# Antibody Fv design against a PTS EIIA type-2 domain-containing protein

The target is a bacterial PTS EIIA type-2 domain-containing protein.

Target sequence: MSFLARLRPELVHVAPPWRTFGATVTGLVDSLVSAGTLDAEVRDDAVRAVMTREDESSTALLDIGVGVPHARLAGLRQAVVALAVSRAGLYEPVPTVPVATVALVLSPPSATADHLRILTDIATLLRSPELRAALLAAPDADAALAALGTHARAIPSR

Starting antibody Fv, heavy and light chains, each numbered sequentially: VH: EVQLVESGGGLVQPGGSLRLSCAASGFLILLYSIHWVRQAPGKGLEWVASIYRFNGKTSYADSVKGRFTISADTSKNTAYLQMNSLRAEDTAVYYCARLSITYRDREIHIRLDYWGQGTLVTVSS VL: DIQMTQSPSSLSASVGDRVTITCRASQSIGDRLAWYQQKPGSAPSLLIYSASRLHSGVPSRFSGSRSGTDFTLTISSLQPEDFATYYCQQSNSTFRLTFGQGTKVEIK

Structure prediction before any mutation:
Amino acid sequence: MSFLARLRPELVHVAPPWRTFGATVTGLVDSLVSAGTLDAEVRDDAVRAVMTREDESSTALLDIGVGVPHARLAGLRQAVVALAVSRAGLYEPVPTVPVATVALVLSPPSATADHLRILTDIATLLRSPELRAALLAAPDADAALAALGTHARAIPSR
Amino acid sequence: EVQLVESGGGLVQPGGSLRLSCAASGFLILLYSIHWVRQAPGKGLEWVASIYRFNGKTSYADSVKGRFTISADTSKNTAYLQMNSLRAEDTAVYYCARLSITYRDREIHIRLDYWGQGTLVTVSS
Amino acid sequence: DIQMTQSPSSLSASVGDRVTITCRASQSIGDRLAWYQQKPGSAPSLLIYSASRLHSGVPSRFSGSRSGTDFTLTISSLQPEDFATYYCQQSNSTFRLTFGQGTKVEIK
């Protein structure tokens, strides 16, 4: 899957200290910079683009506790992704209803097909309650990636 | 610019079939729920069917359940309404509409914010 | 399903009149109610969502309120462009909707 192929342990965050949407997006963008997949000079533009996009239409799926913040970013050479999971919740769009799993996607403006494919892969994986539970139970990034890989292999080929 | 454009309406005999299309532009239909709403001549609005964002869960009004199927092709950014076993009472203008959800002031805001222009389906001998 | 009972079914009014339309839900739906305007030959357009919040570009003469399961759309001073049919719609679920039967506002 395009989504899973773009993840590495340093782009997967288990139980980070983030408790707001802004902190979660900023933390995930900073992990892309630290991993060398996003230039530090576009870091503020990336955070701003994601914030602006979420304000147009929320990506929070409260019934399953998943958020998929995303944006098109000028100057980006290829699509990049990062993941956070936290049993404590990462943010609450409404009181007492947490989002506990967040997949961030940044794509070049021209990469519409890749952008849609990555978002579709995220939807296919994260609609599994078994995978969501395994991610929340994972003790670290390697365990979370292993759970993703196991569930991806169980999905029939397209 | 957000747009929804319905097509595929026309004249069909009772018992016939028709497929309506709802082509979306300015947004990705994967991220929104799409609803079909119909209006018989001189009558009010009747909700017909929906396809839920992300997971593709479908729901139908009792009057069409078993006869109509809503679907989406995310690669074409288009939703569909397959209508089978059509009856005279299915005669209506069919609209597709986008359901938007936002969270503001710690509240959930839900509405059909964009509508297509509609396509007329006439079921008549 | 949640039934929406809208009243009156029609009314006649003059430009400048205050117009009130009501909608009652068959069960509690909180603020999850929208109002739509439809002119002849056109698609519906959103006026109000979450019971009382104006959609972008809607004139301030439109307002909405809730008391329990009773919802009210008010037009404070009717304009010539406001002669239309108005529908309430419950959105207690994001994938099953119900409309009121409509209220036609006609020129007196």

All structures and outcomes here are computed, not measured, so real binding may differ from what the models predict.

## 1. Light Thr94Arg

The first candidate carries the change light Thr94Arg, in CDR3 of the light chain, and its predicted binding is about level with the starting design. Light Thr94 has no steady contact with the target, and the arginine only grazes target Asp63. Opposite charges could attract here, but no salt bridge forms in the model, which probably explains why so little changes. The starting design remains the incumbent.

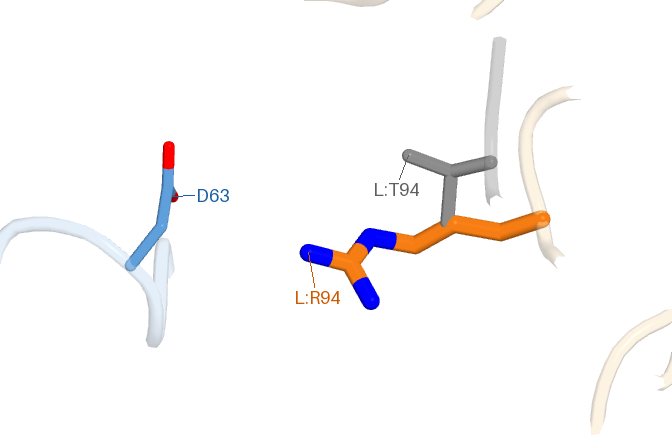
Light Thr94Arg, with the old side chain in gray, the new one in orange and target Asp63 in blue. Each close-up shows one of several predicted models, with close polar atoms joined by dashes; the text goes by what most predictions agree on, which may be fewer bonds.

## 2. Heavy Tyr103Arg

Heavy Tyr103Arg, in CDR3 of the heavy chain, brings a large predicted loss. In the incumbent, Tyr103 lies against target Ser58, Ala60, Leu62, Pro93 and Val94. With arginine, the model does not settle on a trustworthy placement, so the new contacts cannot be read. A likely reason for the loss is that a charged side chain is a poor replacement for an aromatic ring on a largely nonpolar patch. The incumbent stays.

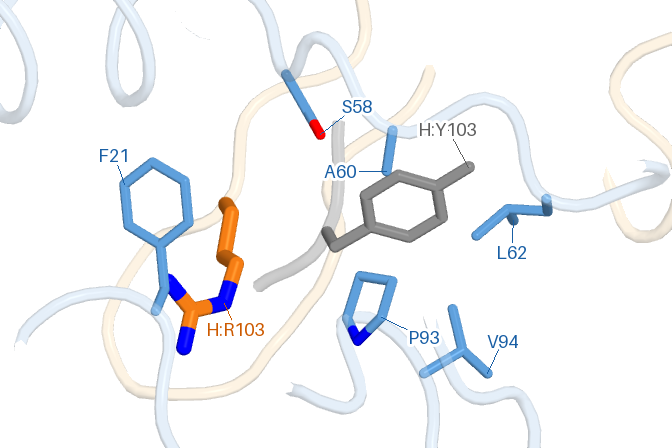
Heavy Tyr103Arg, with target Phe21, Ser58, Ala60, Leu62, Pro93 and Val94.

## 3. Heavy Arg104Trp

Next comes heavy Arg104Trp, also in CDR3, and this candidate scores above the incumbent. Arg104 makes only slight contact with target Asp55, despite their opposite charges. Trp104 hydrogen-bonds to Asp55 and also rests against it. Tryptophan offers both a broad surface and hydrogen-bonding ability, which may be why it uses this spot better. The change is carried forward, and the new incumbent has Trp104.

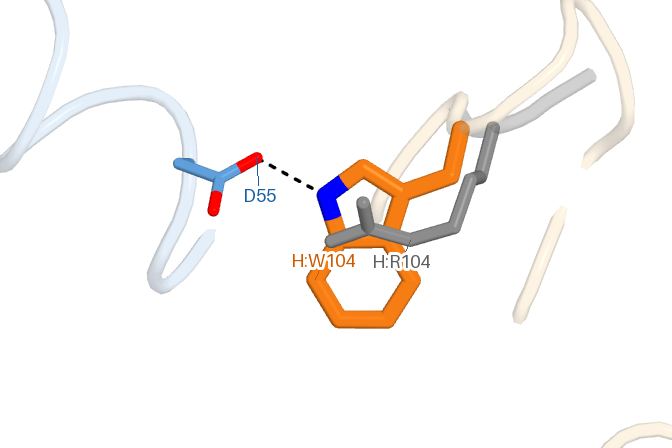
Heavy Arg104Trp, with target Asp55.

## 4. Heavy Phe54Met

Heavy Phe54Met, in CDR2, is expected to be a weaker binder than the incumbent, by a plain margin. Phe54 sits among target Leu61, Val68, Ile122 and Ala123, while its backbone hydrogen-bonds to target Arg127. Met54 keeps that backbone bond and most of the nonpolar contacts but loses Ile122. Heavy Asn55 gains a hydrogen bond to target Asp63, which does not make up the difference. Methionine is nonpolar too, so the loss may come from giving up the aromatic ring. Phe54 is retained.

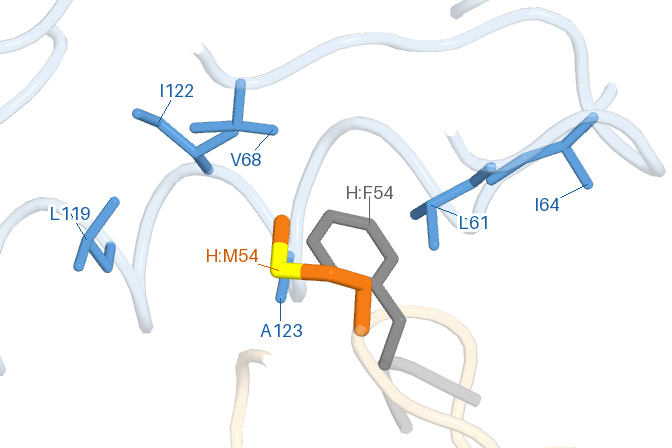
Heavy Phe54Met, with target Leu61, Ile64, Val68, Leu119, Ile122 and Ala123.

## 5. Heavy Arg98Tyr

With heavy Arg98Tyr, at the start of CDR3, the modelled interaction gets much weaker. Neither Arg98 nor Tyr98 has a steady contact with the target. The one recorded difference lies elsewhere: heavy Trp104 loses its hydrogen bond to target Asp55. Position 98 may therefore matter indirectly, but the contacts do not explain so large a drop. The incumbent is unchanged.

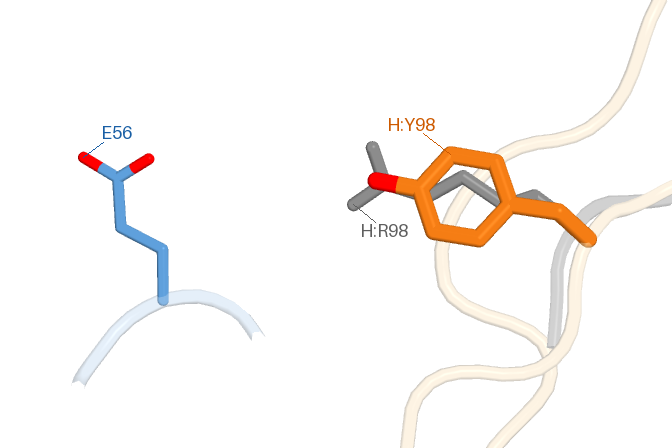
Heavy Arg98Tyr, with target Glu56.

## 6. Heavy Arg53Phe

Heavy Arg53Phe, in CDR2, scores far below the incumbent. The side chain of Arg53 hydrogen-bonds to the backbone of target Ser58 and Ala60 and lies along Leu61. Phe53 turns to target Thr120 instead, and its own backbone bonds to Arg127. Heavy Tyr52 moves onto Leu61, but heavy Tyr103 and Trp104 lose their hydrogen bonds to Ala60 and Asp55, and heavy Leu30 leaves Thr120. The likely cost is that phenylalanine's side chain cannot hydrogen-bond. Arg53 stays.

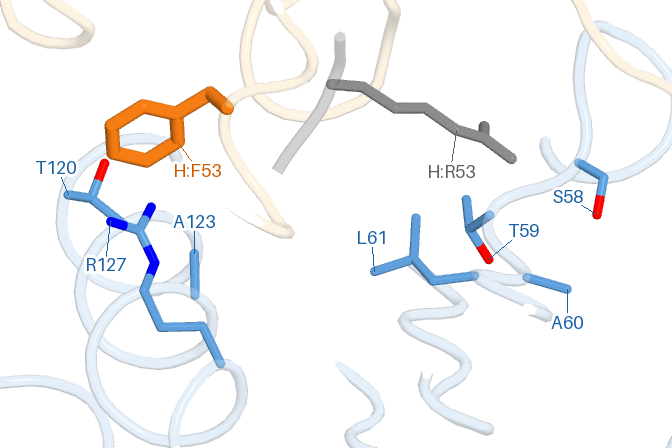
Heavy Arg53Phe, with target Ser58, Thr59, Ala60, Leu61, Thr120, Ala123 and Arg127.

## 7. Heavy Arg53Val

A second change at this position, heavy Arg53Val, also gives a large predicted loss. The hydrogen bonds to target Ser58 and Ala60 disappear along with the contact on Leu61, and Val53 has only a marginal contact with Arg127. Nearby, heavy Phe54 loses Val68 and Ile122, and heavy Leu30 loses Thr120, while heavy Leu28 gains Leu119. Valine is short and nonpolar, so it presumably can replace neither the reach nor the polarity of arginine. The incumbent holds.

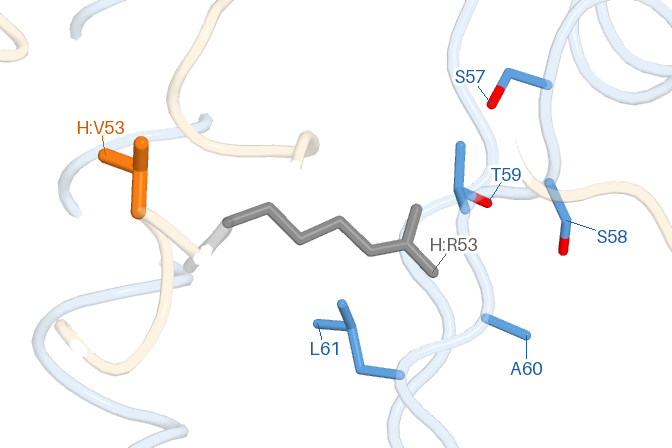
Heavy Arg53Val, with target Ser57, Ser58, Thr59, Ala60 and Leu61.

## 8. Heavy Phe54His

Heavy Phe54His is predicted to bind far more weakly than the incumbent. His54 keeps target Leu61 and reaches Asp63, but gives up Val68, Ile122 and Ala123 as well as the backbone bond to Arg127. The neighbouring loops also shift: heavy Leu31 exchanges His70 for Leu61, and the hydrogen bond from heavy Tyr103 to Ala60 is lost. Histidine keeps a ring but is more polar, which probably suits this nonpolar pocket poorly. Phe54 remains.

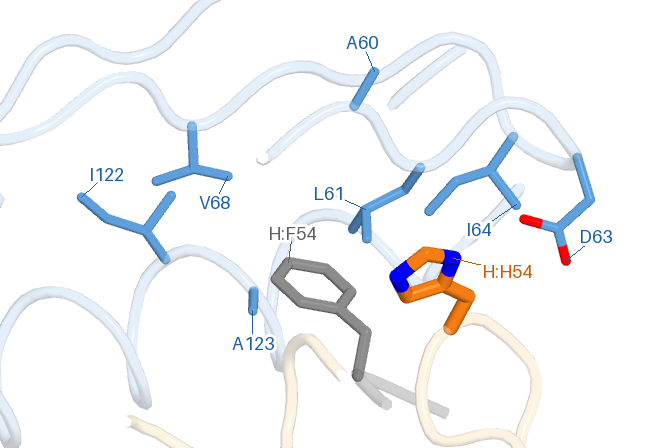
Heavy Phe54His, with target Ala60, Leu61, Asp63, Ile64, Val68, Ile122 and Ala123.

## 9. Heavy Arg106Phe

For heavy Arg106Phe, in CDR3, the predicted loss is again large. Arg106 lies against target Pro95, whereas Phe106 makes only a faint contact there. Heavy Leu28 also loses target Leu116, and heavy Trp104 loses its hydrogen bond to Asp55. Phenylalanine is bulky and nonpolar, so hydrophobic surface alone does not seem to be what this position needs. These contacts account for the size of the drop only in part. Arg106 is kept.

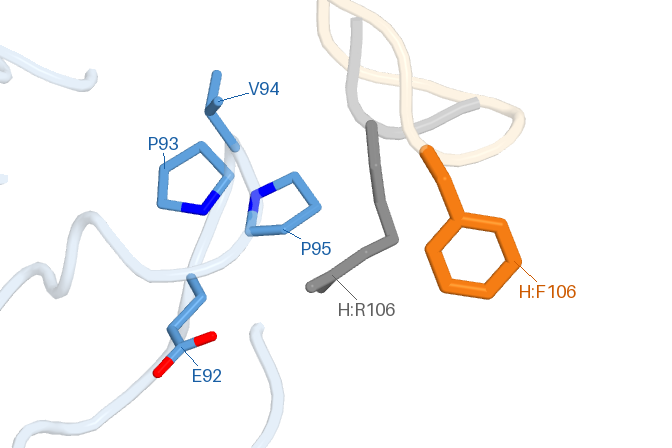
Heavy Arg106Phe, with target Glu92, Pro93, Val94 and Pro95.

## 10. Heavy Phe54Ala

Heavy Phe54Ala falls far below the incumbent in predicted binding. Ala54 has no steady contact with the target, so every contact made by Phe54 is gone, including the backbone bond to Arg127. Heavy Tyr52 and Asn55 pick up target Asp63 and Arg127, but heavy Leu31 loses His70 and heavy Tyr103 loses its bond to Ala60. Alanine is probably just too small to fill the pocket. The incumbent stands.

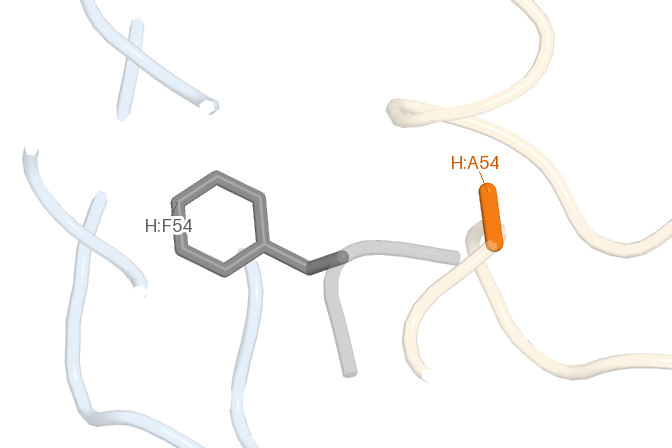
Heavy Phe54Ala, with the old binder laid onto the new pose and no target residue close enough to be drawn.

## 11. Heavy Arg53Thr

Heavy Arg53Thr is expected to be a much weaker binder. Thr53 bonds to target Arg127 through its backbone, but its side chain does not recover the hydrogen bonds to Ser58 and Ala60. Heavy Tyr103 also leaves Ala60, though heavy Tyr52 gains Leu61. Threonine is polar yet short, which suggests that polarity without length is not enough. Arg53 is retained.

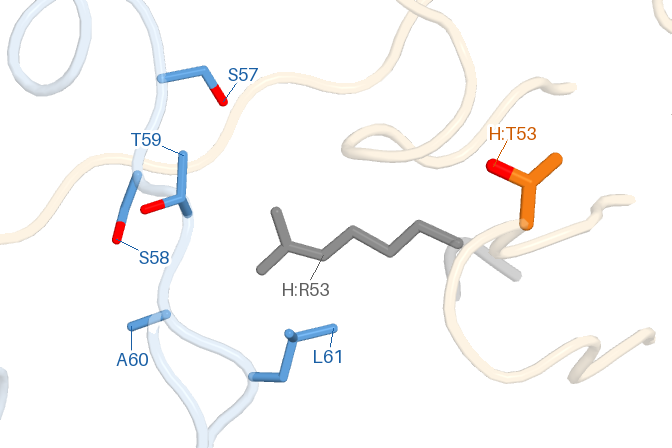
Heavy Arg53Thr, with target Ser57, Ser58, Thr59, Ala60 and Leu61.

## 12. Heavy Asn55Ser

Heavy Asn55Ser, in CDR2, leaves the predicted binding about where it was. Asn55 touches target Asp63 only lightly, and Ser55 touches Arg127 just as lightly. One small polar residue replaces another and neither is firmly engaged, which fits the flat result. The change is not adopted.

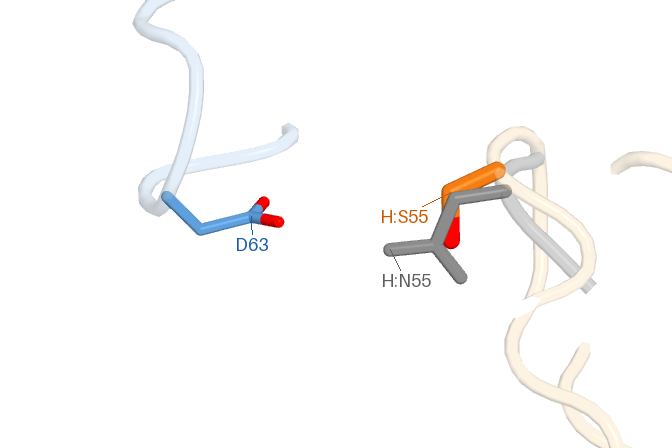
Heavy Asn55Ser, with target Asp63.

## 13. Heavy Leu28Phe + Tyr52Lys

Two changes arrive together, heavy Leu28Phe in CDR1 and heavy Tyr52Lys in CDR2, and the pair yields a predicted gain. Leu28 rests on target Leu116 alone, whereas Phe28 spreads over Thr112, His115, Leu116 and Leu119. Tyr52 has no steady contact, while Lys52 forms a salt bridge with Asp63, as opposite charges allow. Heavy Trp104 also gains a hydrogen bond to the backbone of Asp55. Both changes plausibly help, but their shares cannot be separated. Both are carried into the new incumbent.

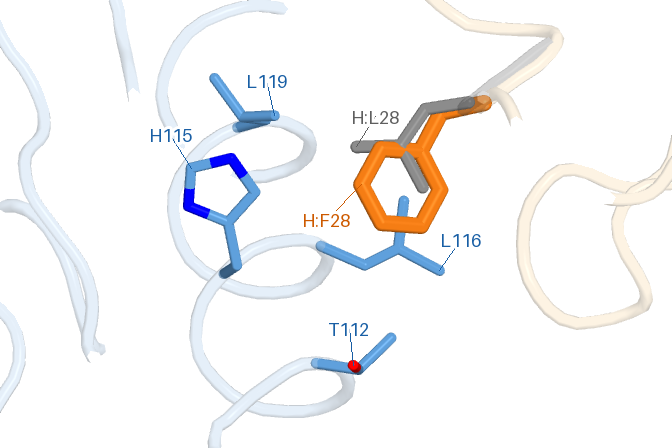
Heavy Leu28Phe, with target Thr112, His115, Leu116 and Leu119.

## 14. Heavy Phe54Met + Tyr103Ile

The pair heavy Phe54Met + Tyr103Ile scores below the incumbent, a plain loss. Met54 keeps target Leu61 and Ala123 but drops Ile64, Val68, Ile122 and Leu126. Ile103 keeps Ser58 and Pro93, losing Ala60, Leu62 and Val94. Heavy Trp104 also lets go of Asp55. Both replacements are nonpolar but lack a ring, which may be the shared weakness. Phe54Met alone already lowers the prediction in an earlier background, so the share due to Tyr103Ile stays unknown. Neither change is kept.

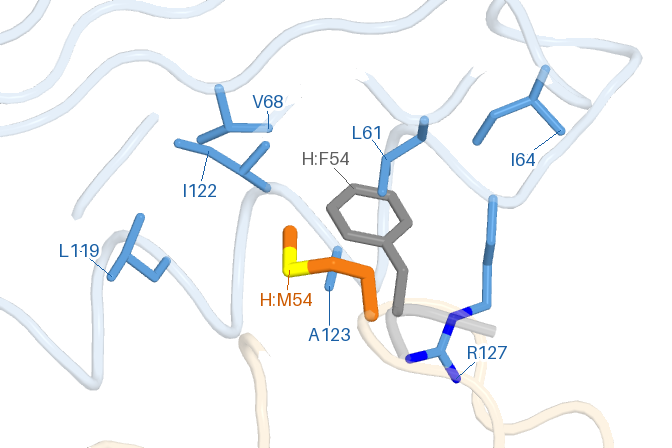
Heavy Phe54Met, with target Leu61, Ile64, Val68, Leu119, Ile122, Ala123 and Arg127.

## 15. Heavy Arg53Ser

With heavy Arg53Ser the modelled interaction gets weaker, by a plain margin. Once more the side-chain bonds to target Ser58 and Ala60 are lost, and Ser53 offers only a backbone bond to Arg127. Heavy Lys52 gains Leu61, and heavy Asn55 gains a hydrogen bond to Asp63, but heavy Tyr103 leaves Ala60. Serine is polar but probably too short to stand in for arginine. Arg53 stays in the incumbent.

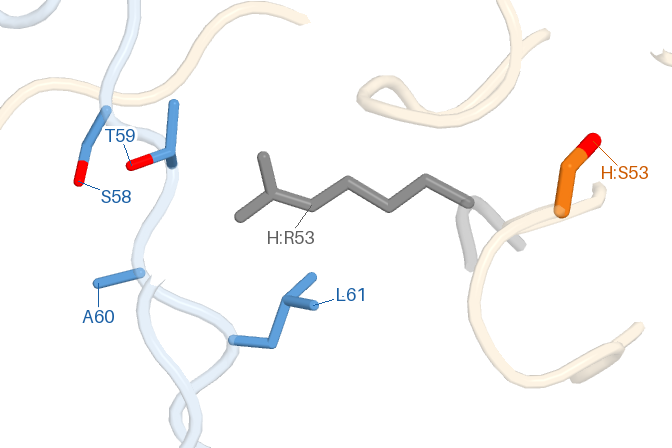
Heavy Arg53Ser, with target Ser58, Thr59, Ala60 and Leu61.

## 16. Heavy Ser100Asn

Heavy Ser100Asn, in CDR3, is expected to be a stronger binder than the incumbent. Ser100 only brushes target Ser57. The side chain of Asn100 hydrogen-bonds to the backbone of Glu56, and the residue also bonds to Ser57 and lies against it. Heavy Tyr103 loses its hydrogen bond to Ala60, evidently a tolerable price in the model. Asparagine's longer polar side chain likely explains the added bonding. The change is adopted.

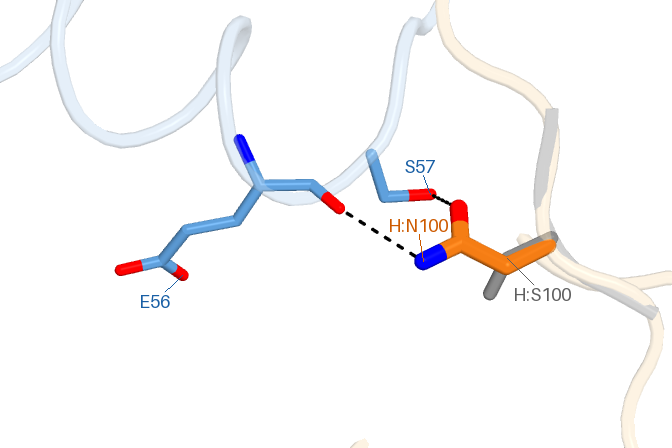
Heavy Ser100Asn, with target Glu56 and Ser57.

## Overall best design

The best candidate combines heavy Leu28Phe, Tyr52Lys, Ser100Asn and Arg104Trp, and its predicted gain over the starting design is large.

Final sequence: VH: EVQLVESGGGLVQPGGSLRLSCAASGFFILLYSIHWVRQAPGKGLEWVASIKRFNGKTSYADSVKGRFTISADTSKNTAYLQMNSLRAEDTAVYYCARLNITYWDREIHIRLDYWGQGTLVTVSS VL: DIQMTQSPSSLSASVGDRVTITCRASQSIGDRLAWYQQKPGSAPSLLIYSASRLHSGVPSRFSGSRSGTDFTLTISSLQPEDFATYYCQQSNSTFRLTFGQGTKVEIK

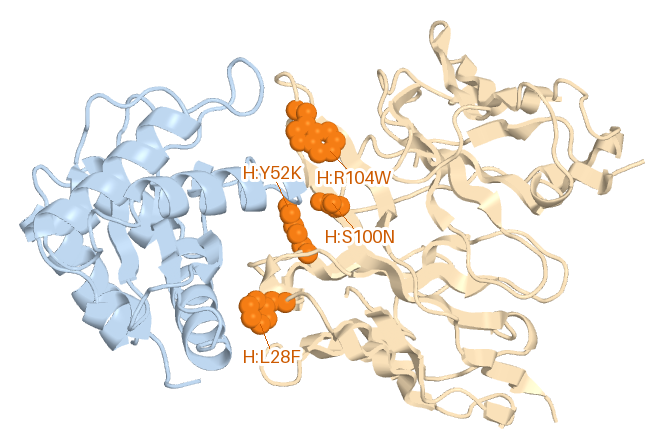
The whole final complex, with the target in pale blue, the binder in pale orange and the side chains that differ from the start as orange spheres.

## What this target wants from a binder

The predictions favor a binder that works mainly through its heavy chain. At position 54, they favor phenylalanine in the nonpolar pocket around target Leu61, Val68, Ile122 and Ala123; methionine, histidine and alanine all do worse. At 53, they favor arginine, whose side chain bonds to the backbone of Ser58 and Ala60. Phenylalanine, valine, threonine and serine all fail to replace it, so both length and polarity seem to matter.

Tyrosine is favored at 103, facing Ser58, Ala60, Leu62, Pro93 and Val94. Arginine there is strongly disfavored, while isoleucine is tested only alongside another change. Tryptophan at 104 suits Asp55, and asparagine at 100 suits Glu56 and Ser57. Phenylalanine at 28, over the Leu116 and Leu119 surface, and lysine at 52, facing Asp63, are favored as a pair, with their separate worth unresolved.

Arginine is best left at 106 and 98, though the contacts explain the first only partly and the second hardly at all. Heavy 55 and light 94 appear tolerant of the single change tried at each. Above all, the predictions advise against shrinking or polarizing Phe54, shortening Arg53, or placing a charge at Tyr103.